# Mutating a minibinder against ribonuclease VapC

The target is ribonuclease VapC from Cyanobacteriota.

Target sequence: MSHHPLVLVDSGVLFAFYSNTDTHHSRVVRFFANCTSRLLTTPSCVTEVNWLLSRDWRTQNEFLLDLAREVYECVPQLPQDFVRIAELNAQYADLPGDFADLSLVAISERLDIAAVASLDSDFDIYRRYRKQPFVRIL

Starting minibinder: VSDDLTDEEFDALEERARGDPRKLAVLRAYRRYIAALEDGDDEEAEEALDELIEAIRDYMRSRQ

Here is the predicted structure of the unmutated complex.
């Protein structure tokens, strides 16, 4: 069994952790309670979480301060990611995907991180390097 | 739906976390939360969940 020291976490998992009314809240809290990996996210995921929390500025600030203390490490966006994301847009044109998902795929390739925590089944479909599946931790 | 940890699994995890008070706080709050859910005690479950989330965040910060 492979150990995954680094795991990419998408906006859905992060949002569910901070929103106690989310259907997946308890499942995500359990994931965090048992996780020994370093958790990484992306600027697009951070933006999306802040948008989803837009009615609750106190919770938004809790999330932002957790990022500042590096509870989650926010990986920088690089110009080359946008070239790759454009290719992924074309490849997955028939899926209702979004920028945050495809940004995770591109960054997963750039950092060579196969493990993802996501509640979105589209990560069973997305391929890294055009052929490799993600390793779903969640 | 995933199954929750058993009492035996909690006992083992708590023993391995001896000397790590932040990790113990996570495990104890999680155990309290699961017990409250099994009992159907909504007020206890809410209190335990708040404690658990705070313990998780404190533990995660300490690893940085």
């Amino acid at each position: 069994m492979s150990h995954h020291p680094l795991v990419l976490v998408d906006s859905g998992v992060l949002f569910a952790f901070y929103s106690n009314t989310d259907t997946h809240h308890s499942r995500v809290v359990r994931f965090f309670a048992n996780c020994t990996s370093r958790l990484l996210t992306t600027p697009s995921c951070v933006t999306e979480v802040n948008w989803l929390l837009s009615r609750d500025w106190r919770t938004q600030n809790e999330f932002l301060l957790d990022l500042a203390r590096e509870v989650y490490e926010c990986v920088p966006q690089l110009p080359q990611d946008f070239v790759r994301i454009a290719e992924l847009n074309a490849q997955y044109a028939d899926l209702p995907g979004d920028f945050a998902d495809l940004s995770l795929v591109a960054i997963s390739e750039r950092l060579d991180i196969a493990a993802v925590a996501s509640l979105d089944s589209d990560f069973d479909i997305y391929r890294r390097y055009r052929k490799q599946p993600f390793v779903r931790i969640l | 739906v995933s199954d929750d940890l058993t009492d035996e699994e909690f006992d083992a995890l708590e023993e391995r976390a001896r000397g790590d008070p932040r990790k113990l706080a996570v495990l104890r709050a999680y155990r309290r939360y699961i017990a409250a859910l099994e009992d159907g005690d909504d007020e206890e479950a809410e209190e335990a969940l708040d404690e658990l989330i705070e313990a998780i965040r404190d533990y995660m910060r300490s690893r940085q």

All structures and binding outcomes here are computer predictions, not measurements.

## Tyr30→Leu/Arg57→Asn/Arg61→Met/Arg63→Met

In the binder's second helix, Tyr30 rests on target Arg30 and Ala33. In its third, Arg57 forms salt bridges with target Glu62 and Asp66, Arg61 also pairs with Asp66, and Arg63 hydrogen-bonds to the target backbone at Thr36 and Ser37.

With all four replaced, predicted affinity falls sharply, and the starting design stays. The candidate cannot be placed reliably on the target. Lost charge pairing is a plausible cause, though no single mutation can be blamed.

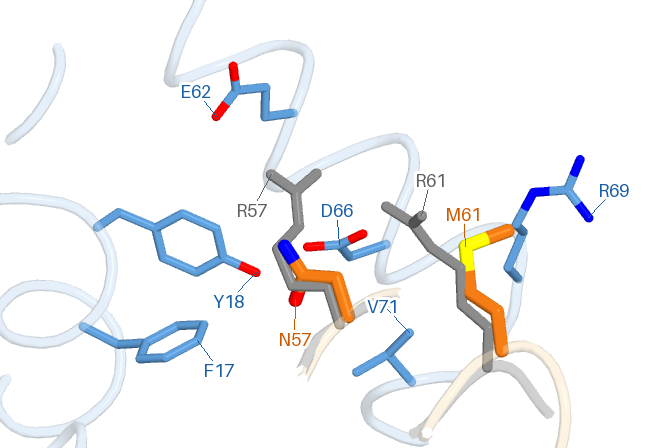
Arg57→Asn/Arg61→Met overlaid on the earlier pose near target Glu62 and Asp66, with old side chains gray, new ones orange and target residues blue. Here and below, any dashes link polar atoms that lie close in one sampled model; the description keeps to bonds found in a majority of the models.

## Gln64→Asn

The binder's last residue, Gln64, touches target Glu70 and hydrogen-bonds to its backbone. Shortening it leaves predicted affinity about the same, and the mutation is not kept. Asn64 retains the hydrogen bond, suggesting that either amide can reach.

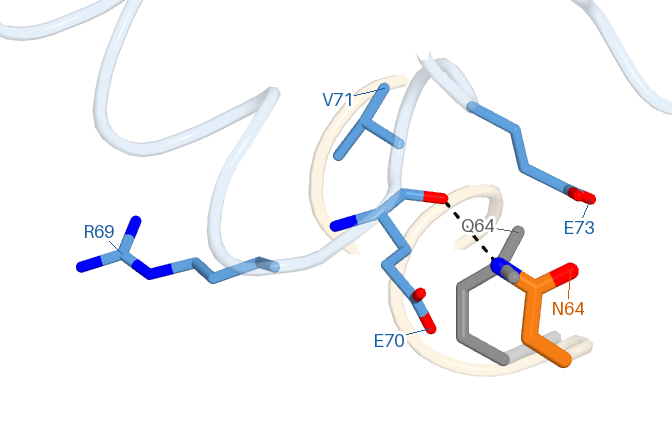
Gln64→Asn beside target Glu70 and Val71.

## Ser2→Met/Asp4→Glu/Ile56→Tyr/Arg63→Met

In the binder's opening loop, Ser2 has no steady partner and Asp4 pairs with target Arg30. In its third helix, Ile56 nestles against target Phe17, Phe32 and Ala33, while Arg63 bonds to the target backbone.

This candidate is expected to be a much weaker binder and is dropped. No dependable bound structure emerges. A bulky, polar-tipped tyrosine may fit poorly where isoleucine sat, but its effect is not isolated.

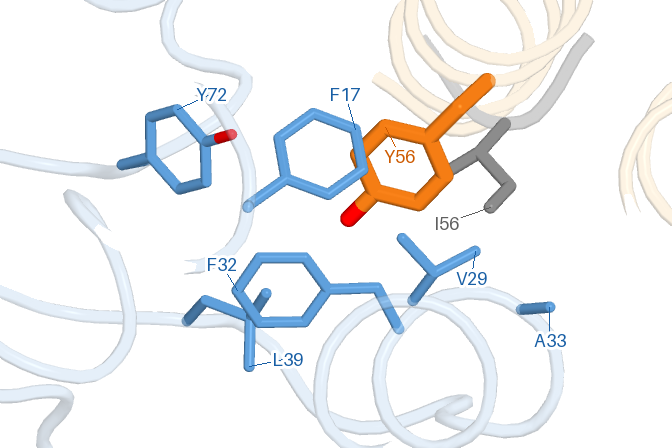
Ile56→Tyr among target Phe17, Val29, Phe32 and Ala33.

## Ser2→Val/Asp3→Thr/Val26→Thr/Ile53→Tyr

Binder loop residues Ser2 and Asp3 make no lasting contact. Val26, in the second helix, touches target Ala33, and Ile53, in the third, lies against target Phe17 and Val29.

Predicted binding is essentially unchanged, so none of the four is retained. Thr26 still meets target Ala33, Tyr53 hydrogen-bonds to the backbone of target Phe17, and the Thr3 backbone bonds to target Arg30. Binder positions 49, 52 and 53 all lose their packing against target Val29, which may offset the new polar contacts.

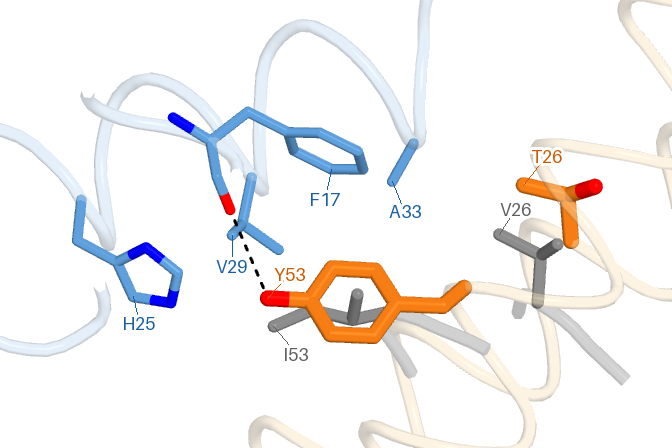
Ile53→Tyr/Val26→Thr with target Phe17, Val29 and Ala33.

## Arg61→Glu

Binder Arg61 pairs with target Asp66 and touches Val71, but also lies against the target's positively charged Arg69. Reversing its charge is computed to be neutral, and arginine stays.

Glu61 touches target Arg69 without forming a salt bridge, and binder Asp4 loses its bridge to target Arg30. Relief from repulsion may roughly balance the lost attractions.

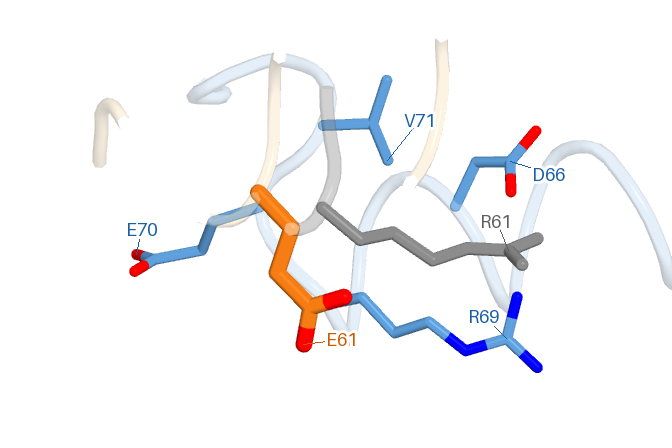
Arg61→Glu near target Asp66 and Arg69.

## Ile53→Gln

Binder Ile53 covers the hydrophobic target residues Phe17 and Val29. Glutamine here is predicted to be harmless, but brings no gain and is set aside.

Like tyrosine before it, Gln53 stays against Phe17 and bonds to its backbone while giving up Val29. This position seems able to trade some nonpolar contact for a hydrogen bond.

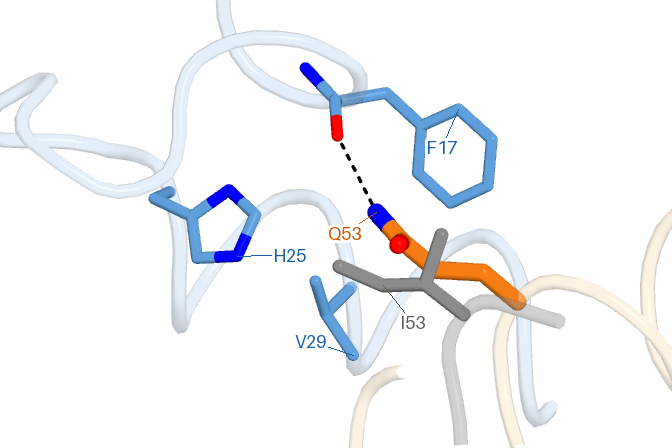
Ile53→Gln beside target Phe17, His25 and Val29.

## Arg57→Asn

From the binder's third helix, Arg57 lies along target Phe17 and pairs with target Glu62 and Asp66. With asparagine in its place, the candidate is predicted to bind far more weakly and is discarded.

Its position on the target becomes uncertain. A short, neutral amide probably supplies neither the reach nor the charge that this acidic patch favors. This mutation alone could account for the first candidate's decline.

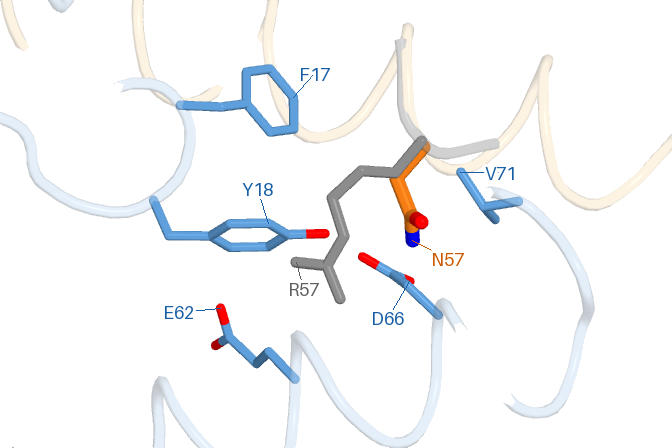
Arg57→Asn superimposed on the earlier pose, with target Phe17, Glu62 and Asp66.

## Arg61→Asn

Binder Arg61, attracted by target Asp66 and close to the like charge of target Arg69, becomes a small neutral amide. Predicted affinity falls, and the starting design remains the best design so far.

There is no trustworthy pose to explain the loss. Asparagine's poor tendency to form helices may contribute, on top of the missing salt bridge.

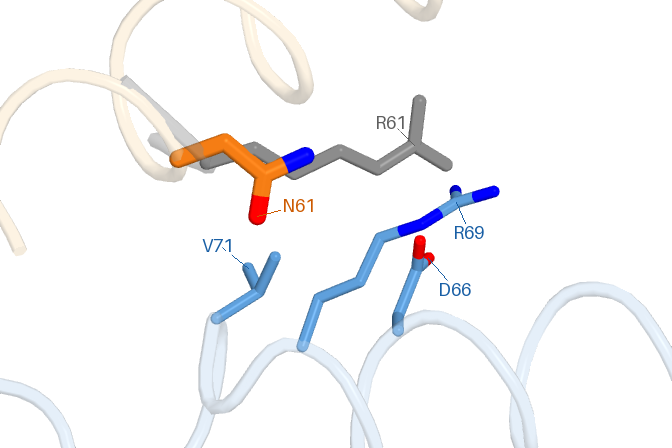
Arg61→Asn with target Asp66, Arg69 and Val71.

## Arg61→Ala

The same binder arginine is cut back to a methyl group, removing the charge that lay near target Asp66 and Arg69. Predicted affinity rises, and this candidate becomes the best design so far.

Ala61 still touches target Arg69, which now forms a salt bridge with binder Asp58, although it also lies near binder Arg57. Removing the positive charge cannot be the whole explanation, since glutamate and asparagine do that too. Alanine probably combines room for the new pairing with good support for the helix.

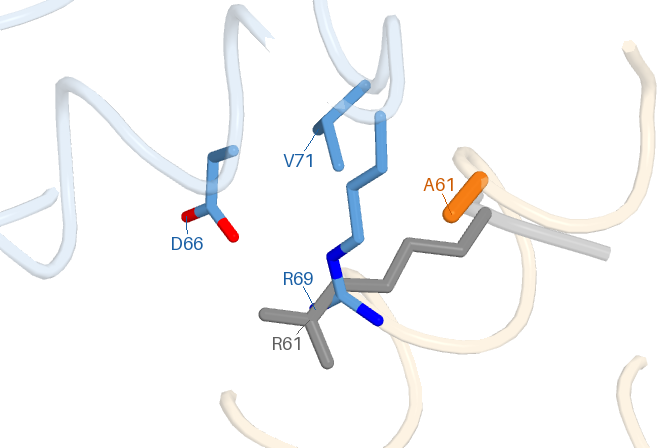
Arg61→Ala with target Asp66, Arg69 and Val71.

## Leu5→Asn/Ile53→Ala/Arg57→Tyr/Ala61→Leu

Binder loop residue Leu5 grazes target Asn34. Along the third helix, Ile53 covers target Phe17 and Val29, Arg57 pairs with target Asp66, and Ala61 meets target Arg69.

The combination is computed to be strongly unfavorable and is rejected. No well-defined complex is found. Losing Arg57 is a likely contributor, given its earlier replacement, though the other mutations may add to the damage.

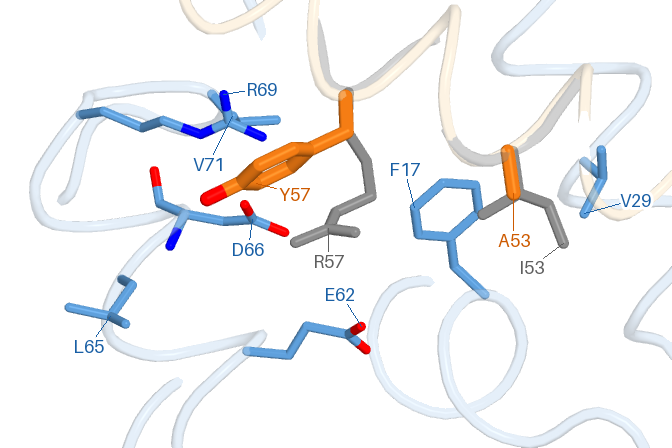
Arg57→Tyr/Ile53→Ala placed on the earlier pose near target Phe17, Val29 and Asp66.

## Arg63→Glu

Near the end of the binder's third helix, Arg63 hydrogen-bonds to the backbone of target Thr36 and Ser37. Predicted affinity hardly moves with glutamate, which is not adopted.

Glu63 has no stable contact, and binder Gln64 loses its bond to target Glu70. These terminal hydrogen bonds appear to contribute little.

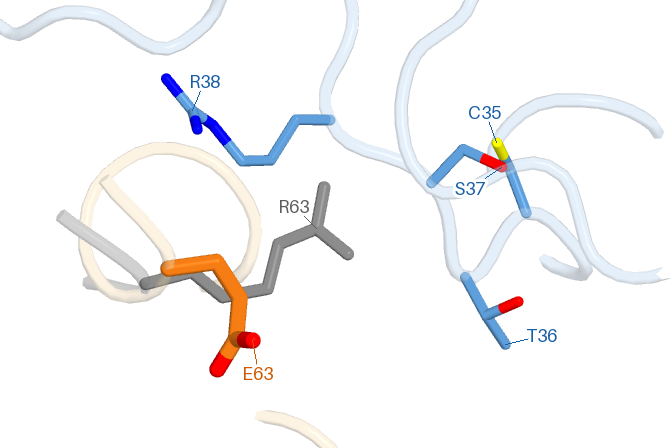
Arg63→Glu near target Thr36 and Ser37.

## Asp4→Trp

Asp4, in the binder's opening loop, forms a salt bridge with target Arg30. Tryptophan is predicted to be harmful, so aspartate stays.

The indole ring lies against that arginine but apparently cannot substitute for an opposite charge. Some earlier candidates lose the bridge without a net penalty, so placing a large hydrophobic group here may carry its own cost.

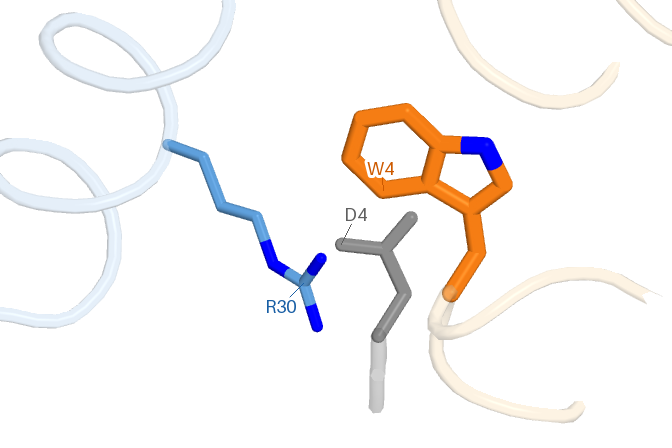
Asp4→Trp beside target Arg30.

## Met60→Phe

Met60, in the binder's third helix, reaches target Leu39 and Val71. The phenylalanine candidate is predicted to bind more tightly, and the mutation joins Ala61 in the best design so far.

Phe60 keeps both contacts and adds target Phe32 and Cys35. Its broad, rigid ring probably fills this hydrophobic pocket more fully than flexible methionine does. Nearby, binder Tyr59 now meets target Thr36, and binder Lys23 bonds to the backbone of target Ala33.

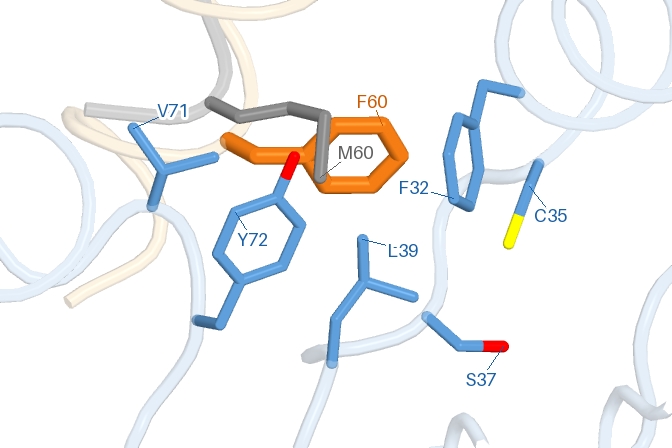
Met60→Phe among target Phe32, Cys35, Leu39 and Val71.

## Leu49→Val

Binder Leu49, earlier in the third helix, now only brushes target His25 and Val29. Valine makes no appreciable difference to predicted binding and is not kept. It still skims Val29, consistent with a peripheral position that bears little load.

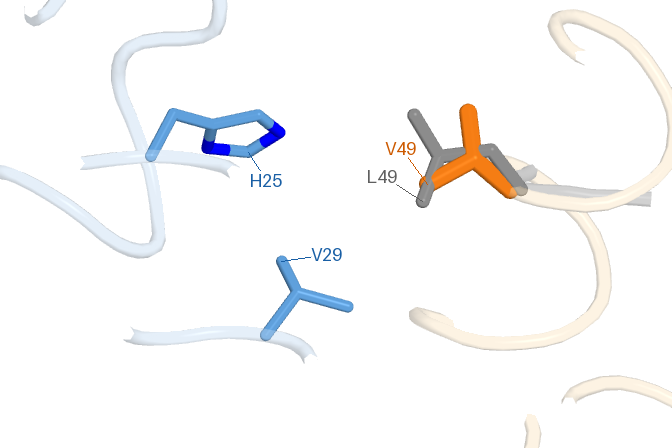
Leu49→Val near target His25 and Val29.

## Glu9→Gln/Glu14→Leu/Lys23→Arg/Tyr30→Trp

Glu9 and Glu14, in the binder's first helix, have no steady target partners. In the second helix, Lys23 bonds to the backbone of target Ala33, while Tyr30 touches target Arg30 and Ala33 and hydrogen-bonds to target Asn34.

The candidate is expected to be a stronger binder, and all four mutations carry forward. Arg23 keeps the backbone bond and adds contact with target Thr36. Trp30 lies against target Ala33 and Asn34, without tyrosine's hydrogen bond. The larger side chains may cover the end of this target helix better, but their effects cannot be separated from each other or from the removal of two negative charges.

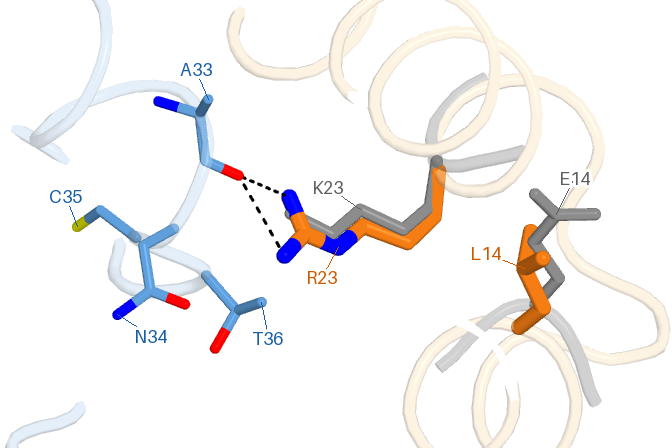
Lys23→Arg/Glu14→Leu, with target Ala33, Asn34 and Thr36.

## Gln64→Asn

In the best design so far, the terminal Gln64 touches target Glu70 without a hydrogen bond. Asparagine is again computed to be neutral, and glutamine stays. Asn64 gains a bond to the Glu70 backbone, which may be worth little at a mobile chain end where water competes.

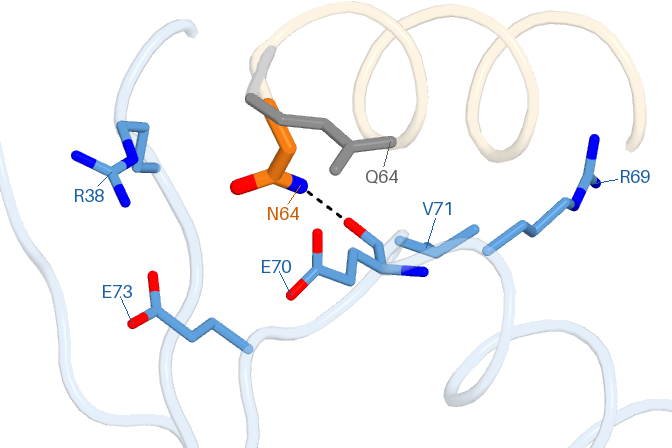
Gln64→Asn near target Arg38, Glu70 and Val71.

## Tyr59→Phe

Tyr59, in the binder's third helix, leans on target Thr36. Removing its hydroxyl leaves predicted affinity level, and tyrosine is retained. Phe59 makes the same contact, suggesting that the ring is sufficient.

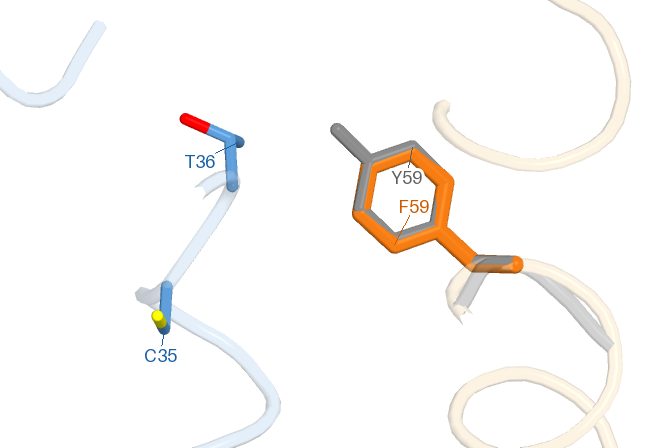
Tyr59→Phe beside target Cys35 and Thr36.

## Val1→Ser

The binder's first residue, Val1, has no persistent contact with the target. Serine is predicted to be neither helpful nor harmful and is not taken up. It finds no partner either, which probably explains the indifference.

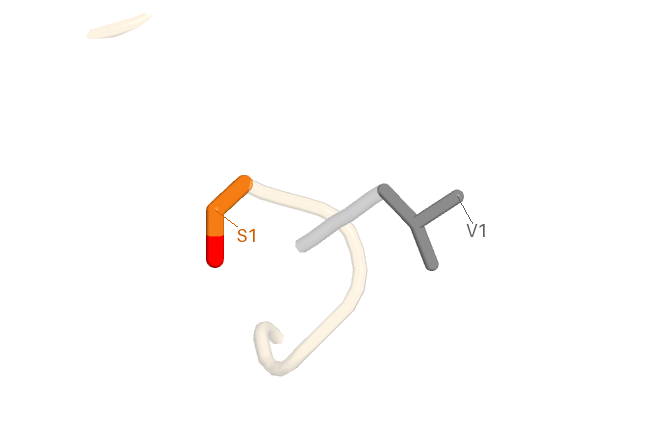
Val1→Ser with the old binder overlaid on the new pose and no target residue near enough to draw.

## What the target wants from a binder

The best design overall carries Glu9→Gln/Glu14→Leu/Lys23→Arg/Tyr30→Trp/Met60→Phe/Arg61→Ala. It is predicted to bind far more tightly than the starting design, with a confidently modelled interface.

Final sequence: VSDDLTDEQFDALLERARGDPRRLAVLRAWRRYIAALEDGDDEEAEEALDELIEAIRDYFASRQ

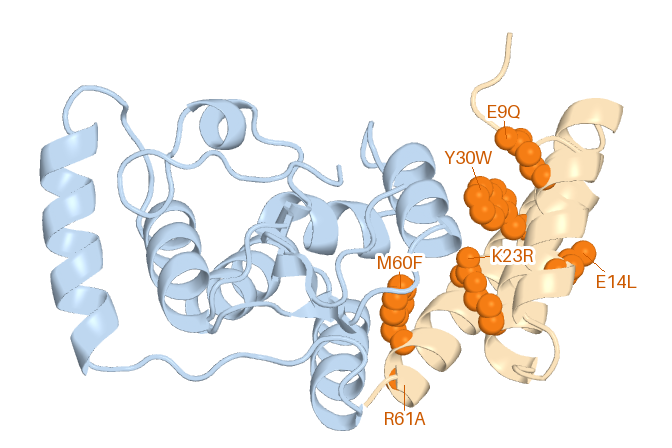
The final complex, with the target pale blue, the binder pale orange and the mutated side chains as orange spheres.

The predictions favor a hydrophobic face on the binder's third helix. Leu52, Ile53 and Ile56 together cover target Phe17, Val29, Phe32 and Ala33, and phenylalanine at binder position 60 suits the pocket lined by target Phe32, Cys35, Leu39 and Val71. Binder position 53 also tolerates a polar side chain that can bond to the target backbone.

Around this face, the predictions favor complementary charges: binder Arg57 against target Asp66, binder Asp58 against target Arg69, and binder Asp4 against target Arg30. Small, helix-friendly alanine fares best of the residues tried at binder position 61. The binder's Arg23 and Trp30 extend the interface from the second helix, though they are supported only as part of a group.

The changes to avoid are removing the long, positive side chain at binder position 57, and placing asparagine at 61 or tryptophan at 4. Tyrosine at 56 is suspect on less direct evidence. The single mutations tried at binder positions 1, 49, 59, 63 and 64 leave predicted binding about where it was.